The starting design is an antibody Fv that lies across the helices of the bacterial exodeoxyribonuclease 7 small subunit.

Target sequence: MSEKKNEMTFEQAISSLEALVKTLESGELPLEDAMRQYEQGVKLAAYCSKKLNEAKLKIEELKQPHDEAGV

Starting design: VH: QVQLVQSGAEVKKPGASVKVSCKASGYTFTNYITHWVRQAPGQGLEWMGWIIIFKGKTNYAQKVQGRVTMTADTSTSTAYMDLRSLRSDDTAVYYCARGGITMPMSVWGQGTTVTVSS VL: DIVMTQTPLSLSVTPGQPASISCKSSQSVLDDIGLIGLYWYLQKPGQPPQLLIYEASYRKSGVPDRFSGSGSGTDFTLKISRVEAEDVGIYYCMQDLGWRPTFGQGTKVEIK

The predicted pose of the binder on its target:
Amino acid sequence: MSEKKNEMTFEQAISSLEALVKTLESGELPLEDAMRQYEQGVKLAAYCSKKLNEAKLKIEELKQPHDEAGV
Amino acid sequence: QVQLVQSGAEVKKPGASVKVSCKASGYTFTNYITHWVRQAPGQGLEWMGWIIIFKGKTNYAQKVQGRVTMTADTSTSTAYMDLRSLRSDDTAVYYCARGGITMPMSVWGQGTTVTVSS
Amino acid sequence: DIVMTQTPLSLSVTPGQPASISCKSSQSVLDDIGLIGLYWYLQKPGQPPQLLIYEASYRKSGVPDRFSGSGSGTDFTLKISRVEAEDVGIYYCMQDLGWRPTFGQGTKVEIK
């Protein structure tokens, strides 16, 4: 039960990135806190890009028949 | 001045509903997440759920799933928590809290006491 | 849900002496991007909780430097280098992995 990995889903990652961007856009955070959120935002954006690319590759895999790539 | 001001104490009978308000000031209300946390007398803190204000998206703790609705009115910068089918074990102080990703629940309201008794 | 276990549940401290509170999670609270979703709150008597430490080890702006957080994996510690009268209250650890927060039971800190 508690041994299950807590993997961040793509929906969670996107929601996290949206929320983080919103707080940074406000310009209301103390500088130290804003810098820390920015650092996490860069990592989170890279993670979102990675997950999106993985999903894209899987979709292309499913679209391609045995003998030819689809267009 | 960042501040969350909650509605006043409520006394309810079992089976009733309660709606607690949380008025935000001093920050851009729509850009943050609002959490609700409760604390039964003499007990610890229990997370109830959150709402992402700009999206209206919610997530509720399993224990209250189906009985709670969290909403926001962006025109008044006010978050609401509606808890239905009240039971005596819902007696608690209810807090709202503003948060973000790296600092969840960084600013808290003063609390609202809800008493459920026959 | 991730269970957070605090020890001790109660602590009496001579003024000016150090205090240490342990928090253990039932599973790792490190997320897929390397954020440690571990937080410490203080609830002073008659007040709402206040955030002290975020991401296991960062002090929130305005929190005195006698408070420090450390740990990794499943084992975390809050230390108070010199306990003062205003530090009295109940300390909670909290995890926020996967956007489903859970709190520890709390540790009551008193001055003796």

All structures and binding effects described here come from prediction, not measurement. Numbering is sequential along each chain, and binder residues are marked VH or VL.

At the centre, VH I101 rests against target S16, A19 and L20, while VH T102 hydrogen-bonds to target Q37. CDR-H1 and CDR-H2 cover the target from E18 to E28. CDR-L1 spans target N6 to M8 and Q40 to Y47, and VL Y54 and Y58 meet target D33 and R36.

## Design 1

VL L35S replaces a leucine lying against target Q40, and VL Y58Q replaces a tyrosine that leans on and hydrogen-bonds to target R36. The predicted effect is to reduce binding. The complex cannot be modelled reliably, but both mutations plausibly remove useful packing surface.

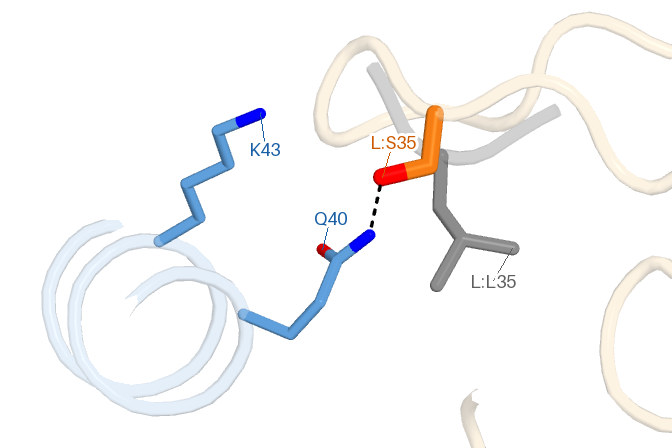
VL L35S beside target Q40 and K43, with the old side chain gray, the new one orange and target residues blue. Each close-up shows one of several predicted models, with close polar atoms joined by dashes; the description keeps to bonds found in a majority of the models.

## Design 2

VH I101V trims the side chain on target S16, A19 and L20. VL D32P replaces an aspartate that hydrogen-bonds to target M8 and Y47 but sits close to E7. VL W99E removes a ring from target S15 and S16.

Predicted affinity goes up, and this becomes the parent sequence. VH V101 keeps the same partners, VL P32 nestles against target N6, E7, M8 and Y47, and VL E99 hydrogen-bonds to target Q12. The VL L30 backbone also bonds to target N6. Relief of repulsion with target E7 may contribute, although no mutation is isolated.

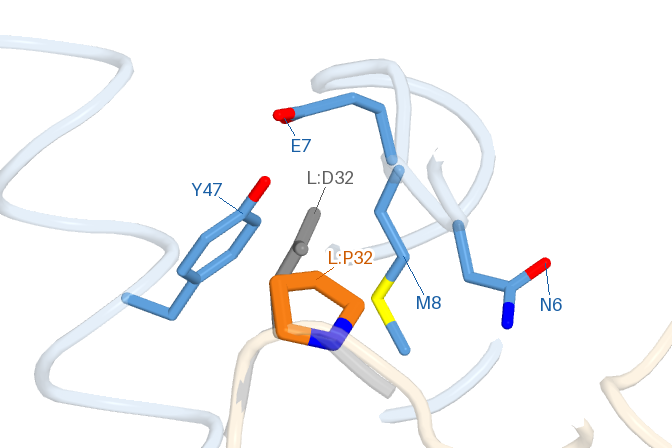
VL D32P beside target N6, E7, M8 and Y47.

## Design 3

VH Y32L replaces a tyrosine that covers target T23 and hydrogen-bonds to S26 and E28, while VH M103K changes the residue against target D33. The modelled interaction is greatly weakened, with no dependable placement. Losing the tyrosine's contacts may outweigh any attraction between lysine and aspartate.

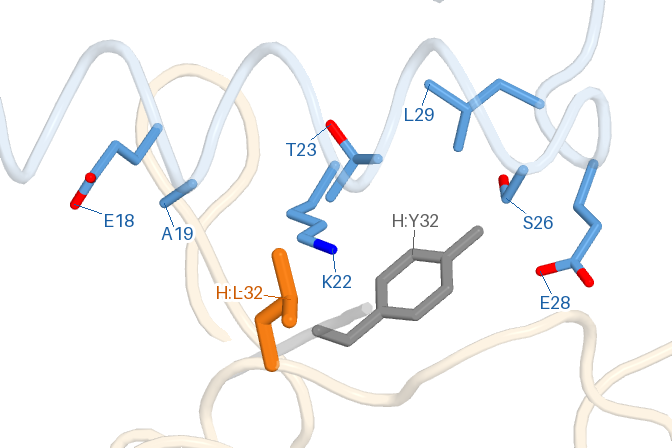
VH Y32L, overlaid on the parent pose, near target T23, S26 and E28.

## Design 4

VH N31Q, VL Y58D and VL E99T alter hydrogen-bond partners of the target's K22 backbone, R36 and Q12, respectively. Together they sharply reduce predicted binding, leaving the pose uncertain. An acid near target R36 seems insufficient to offset the disturbed contacts.

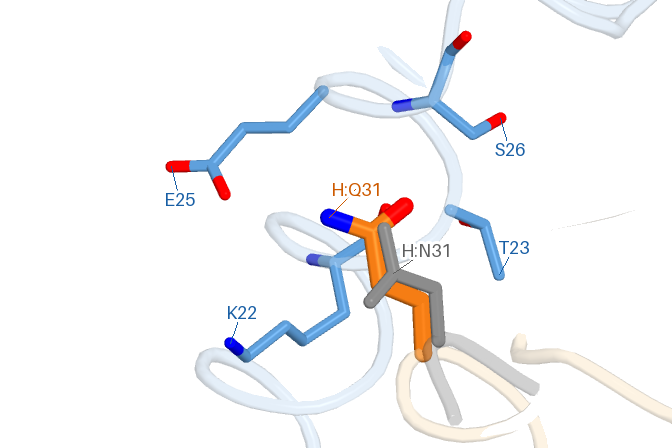
VH N31Q, overlaid on the parent pose, near target K22, T23 and S26.

## Design 5

VH I52T changes a residue grazing target S15, and VL L30P one whose backbone bonds to target N6. VL Y54F removes the hydroxyl bonded to target D33. Predicted affinity falls steeply, and no trustworthy complex emerges. The missing hydroxyl or proline's constraint on the loop could be responsible.

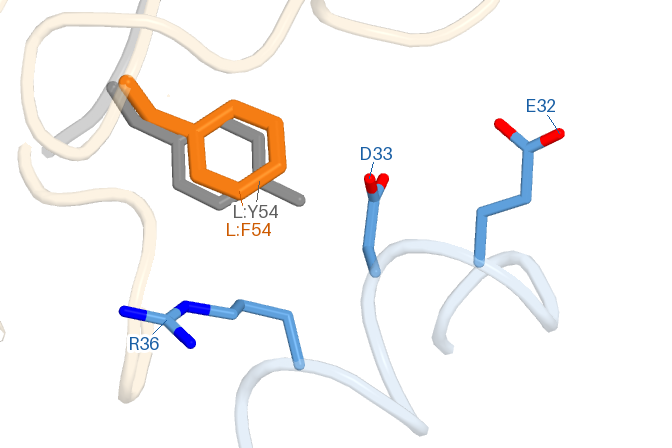
VL Y54F, overlaid on the parent pose, near target E32, D33 and R36.

## Design 6

VL G34H adds a side chain where there is no persistent target contact, and VL Y58E replaces the tyrosine on target R36. The computed interaction is much weaker and its geometry unresolved. The arginine may prefer an aromatic neighbour, or the loop may need glycine's flexibility.

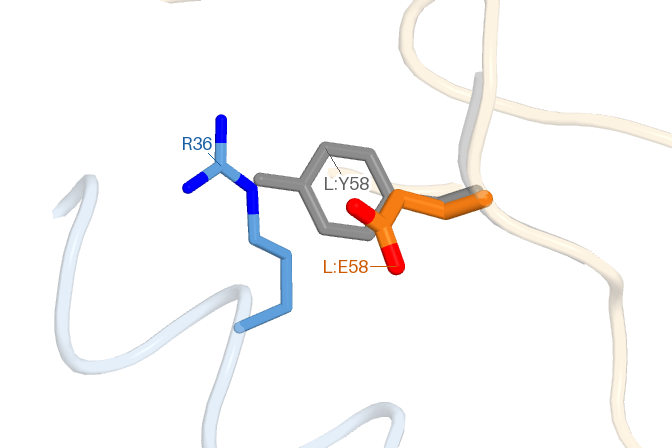
VL Y58E, overlaid on the parent pose, near target R36.

## Design 7

VH F54L removes the ring on target E18 and K22. VL P32K replaces the proline against target N6 to M8 and Y47, and VL E55Q neutralizes a salt-bridge partner of target R36. The expected result is a large loss of binding. No reliable pose is available, but lost packing and charge pairing are both plausible causes.

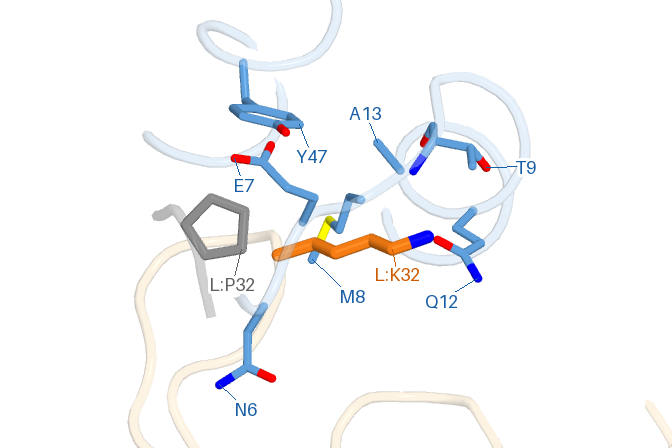
VL P32K, overlaid on the parent pose, near target N6, E7, M8 and Y47.

## Design 8

VH F54L, at target E18 and K22, now accompanies VH T102N, at target Q37 and Q40, and VL P32L, at target N6 to M8 and Y47. Predicted affinity drops far below that of the parent sequence, with no convincing placement. Shape may matter more than hydrophobicity alone at these sites.

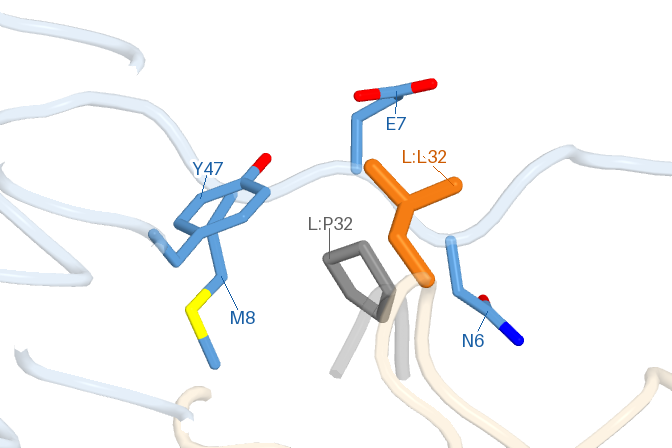
VL P32L, overlaid on the parent pose, near target N6, E7, M8 and Y47.

## Design 9

VH G100A adds a methyl group where glycine just reaches target T23, and VL D31N neutralizes the residue against target M8. The modelled interaction is strengthened, and both mutations enter the parent sequence.

VH A100 now packs against target T23, while VL N31 only brushes target N6 and M8. VH N31 gains backbone hydrogen bonds to target T23 and contact with S26, though VL S61 loses its bond to target D33. Filling a small gap may help, as may removing negative charge near an acidic target.

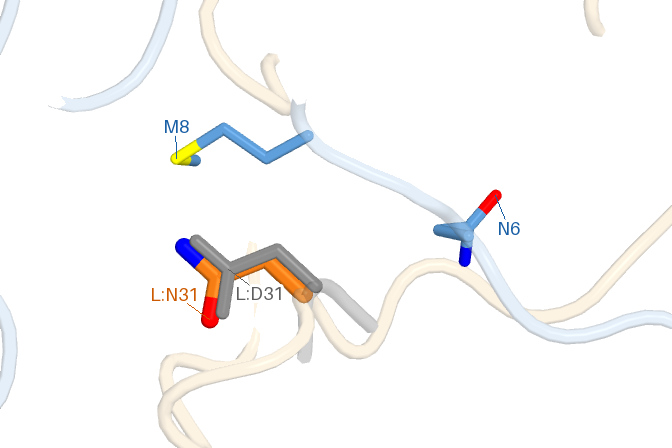
VL D31N beside target N6 and M8.

## Design 10

VH Y32R replaces the tyrosine on target T23, S26 and E28. VH I33M changes a contact with target A19, and VH V101A shrinks the residue on target S16, A19 and L20. Their predicted effect is to cut binding severely. The pose is uncertain, but the lost ring and an underfilled central patch are reasonable suspects.

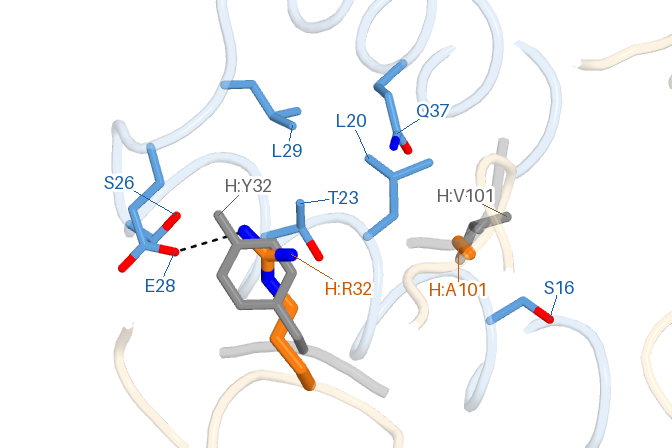
VH Y32R and V101A near target S16, L20, T23, S26 and E28.

## Design 11

VH F54E replaces the ring on target E18 and K22. VH T102S trims the residue on target Q37 and Q40, and VL L35T alters another contact with target Q40. Predicted affinity goes down sharply.

VH E54 forms a salt bridge with target K22, VH S102 keeps its partners, and VL T35 shifts to target K43. VL S61 gains a backbone bond to target D33, but VH N31 loses its hold on target T23 and S26. The new charge pair, probably exposed to water, seems poor compensation.

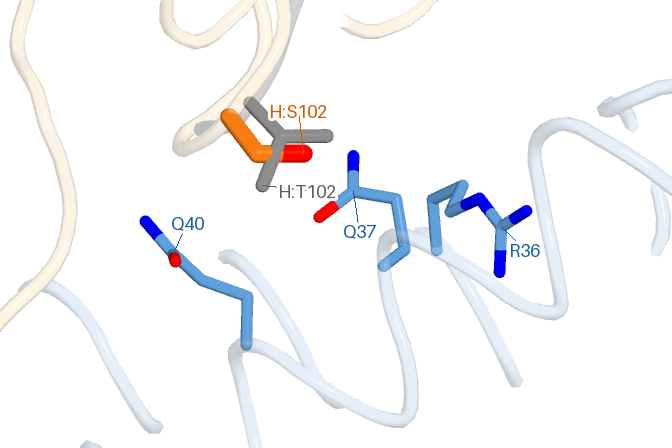
VH T102S beside target R36, Q37 and Q40.

## Design 12

VH Y32F removes the hydroxyl bonded to target S26 and E28, and VH K57D reverses the charge of a residue bonded to target S15. The computed interaction is weakened. VH F32 lies against target T23 and E28, VH D57 scarcely reaches target S15, and packing at target A19 and Q12 lapses elsewhere. The missing hydrogen bonds are a likely cause.

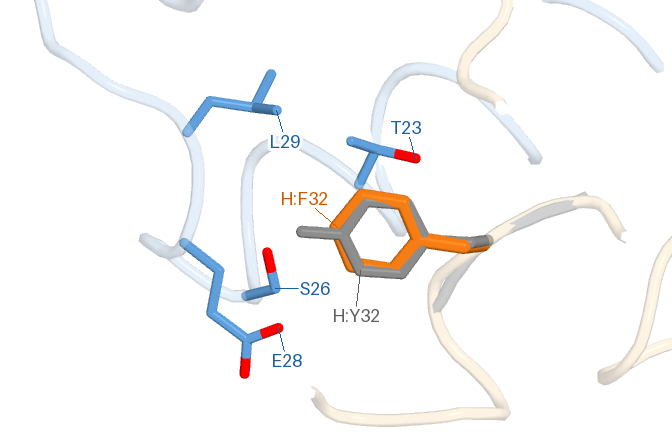
VH Y32F beside target T23, S26 and E28.

## Design 13

VH N31A removes an amide that touches target K22 and S26 and bonds to the K22 backbone. VH M103I changes the residue against target D33, and VL K60L one with no stable contact. The combination improves predicted binding and becomes the parent sequence.

VH A31 retains the backbone bonds to target T23, VH I103 stays on target D33, and VL L60 just reaches that aspartate. VH Y32 gains packing with target E28, and VH K55 and VL E55 gain bonds to target S15 and Q40, respectively, while VH I33 leaves target A19. The benefit may come from a subtle resettling of the whole interface.

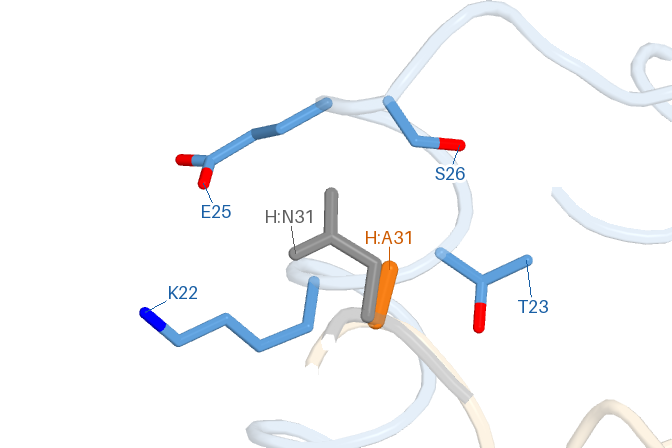
VH N31A beside target K22, T23 and S26.

## Design 14

VH A31Q enlarges the residue whose backbone bonds to target T23. VH K55R changes the partner of target S15 and E18, and VL S61G that of target P30 and D33. Predicted affinity goes down.

VH Q31 adds contacts with target K22 and S26. However, VH R55 keeps only the salt bridge, VL G61 disengages, and contacts elsewhere with target S16, E28 and Q40 disappear. These losses appear to outweigh the gain.

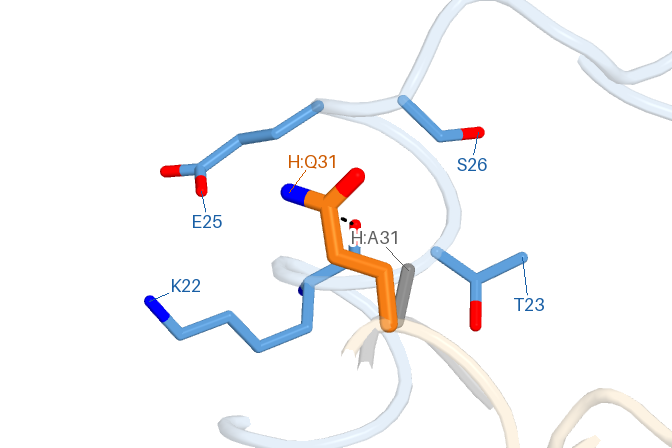
VH A31Q beside target K22, T23 and S26.

## Design 15

VH A31D puts an acid at the backbone contact with target T23, VH Y32F removes the hydroxyl bonded to target E28, and VH V101I restores isoleucine at target S16, A19 and L20. The modelled interaction is far weaker, with no secure pose. Since the starting design accommodates isoleucine, the added charge and lost hydrogen bond near target E28 are likelier causes.

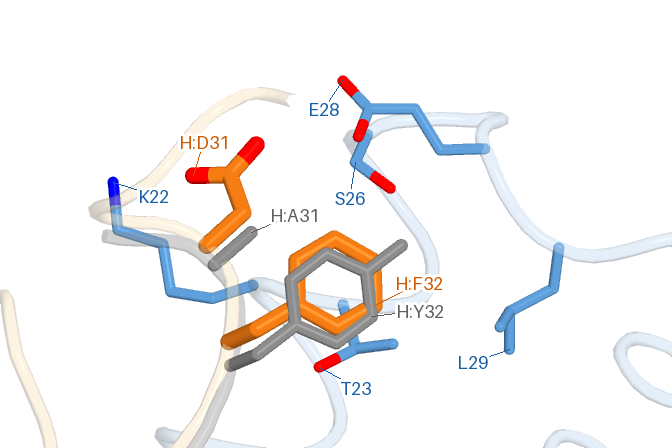
VH A31D and Y32F near target K22, T23, S26 and E28.

## Design 16

VH F54W enlarges the ring on target E18 and K22, VL P32Q replaces the proline on target E7, M8 and Y47, and VL Y54F removes the hydroxyl bonded to target D33. The effect is a large reduction in predicted binding.

VH W54 keeps its partners. VL Q32 bonds to the target M8 backbone but leaves Y47, and VL F54 retains only target R36. VH contacts with target S15 and E28 also thin out. Losing contact with target Y47 and D33 plausibly contributes.

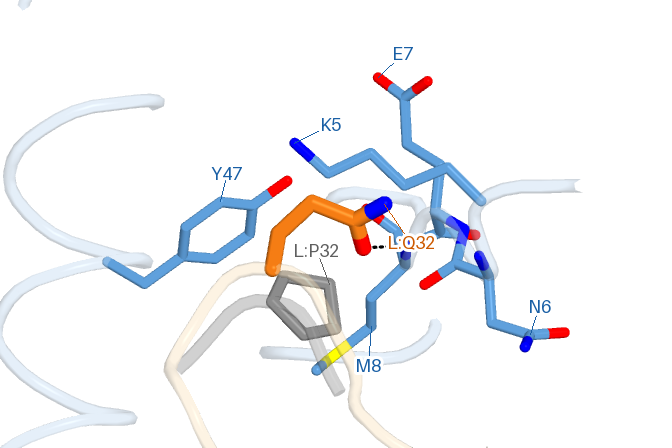
VL P32Q beside target E7, M8 and Y47.

## Design 17

VH A31S adds a hydroxyl at the contact with target T23, VH I52L reshapes a residue skimming target S15 and A19, and VL R100Q changes one with no lasting contact. Predicted affinity stays about the same, and the parent sequence is retained. VH S31 adds a bond to the target K22 backbone and VH L52 settles on target A19, while VH K55 loses its bond to target S15. These changes may cancel out.

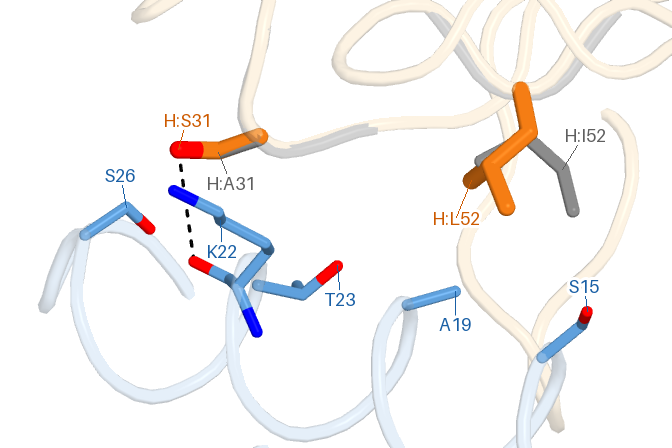
VH A31S and I52L near target S15, A19, K22 and T23.

## The final design and what the predictions favor

Design 13 is the best overall, carrying VH N31A, G100A, I101V and M103I with VL D31N, D32P, K60L and W99E. Its predicted binding is far better than that of the starting design, and its interface is modelled with moderate confidence.

Final design: VH: QVQLVQSGAEVKKPGASVKVSCKASGYTFTAYITHWVRQAPGQGLEWMGWIIIFKGKTNYAQKVQGRVTMTADTSTSTAYMDLRSLRSDDTAVYYCARGAVTIPMSVWGQGTTVTVSS VL: DIVMTQTPLSLSVTPGQPASISCKSSQSVLNPIGLIGLYWYLQKPGQPPQLLIYEASYRLSGVPDRFSGSGSGTDFTLKISRVEAEDVGIYYCMQDLGERPTFGQGTKVEIK

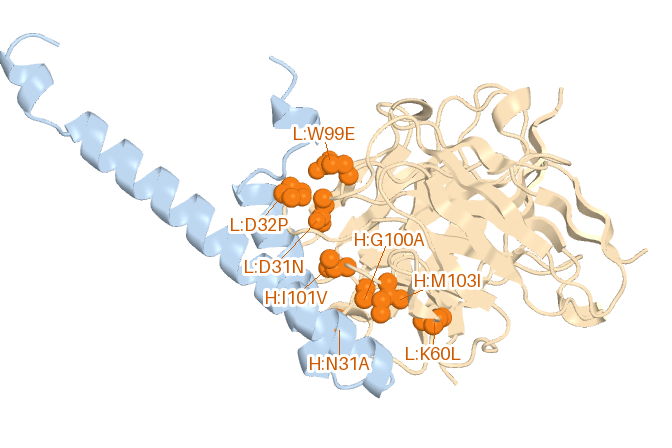
The final complex, with the target pale blue, the binder pale orange and side chains that differ from the start shown as orange spheres.

Because every design combines mutations, preferences at single positions remain inferences. At the centre, the predictions favor compact nonpolar side chains: VH A100 on target T23, VH V101 on target A19 and L20, and VH I103 on target D33. VH T102 adds hydrogen bonds to target Q37. A small residue, alanine or serine, suffices at VH 31, where the backbone bonds to target T23.

Around this core, the predictions favor tyrosines at VH 32, VL 54 and VL 58, which both pack against and hydrogen-bond to target E28, D33 and R36, respectively. Nonpolar cover comes from VH F54 on target E18 and K22, VL P32 and I33 around target Y47, and VL L35 on target Q40. VH K55, VH K57 and VL E55 pair with target E18, E11 and R36, while VL S61 and E99 bond to target D33 and Q12.

The predictions disfavor designs that strip the tyrosine hydroxyls, replace VL P32 or VH F54, place acids near target E7 or E28, or trade an aromatic contact for a complementary charge.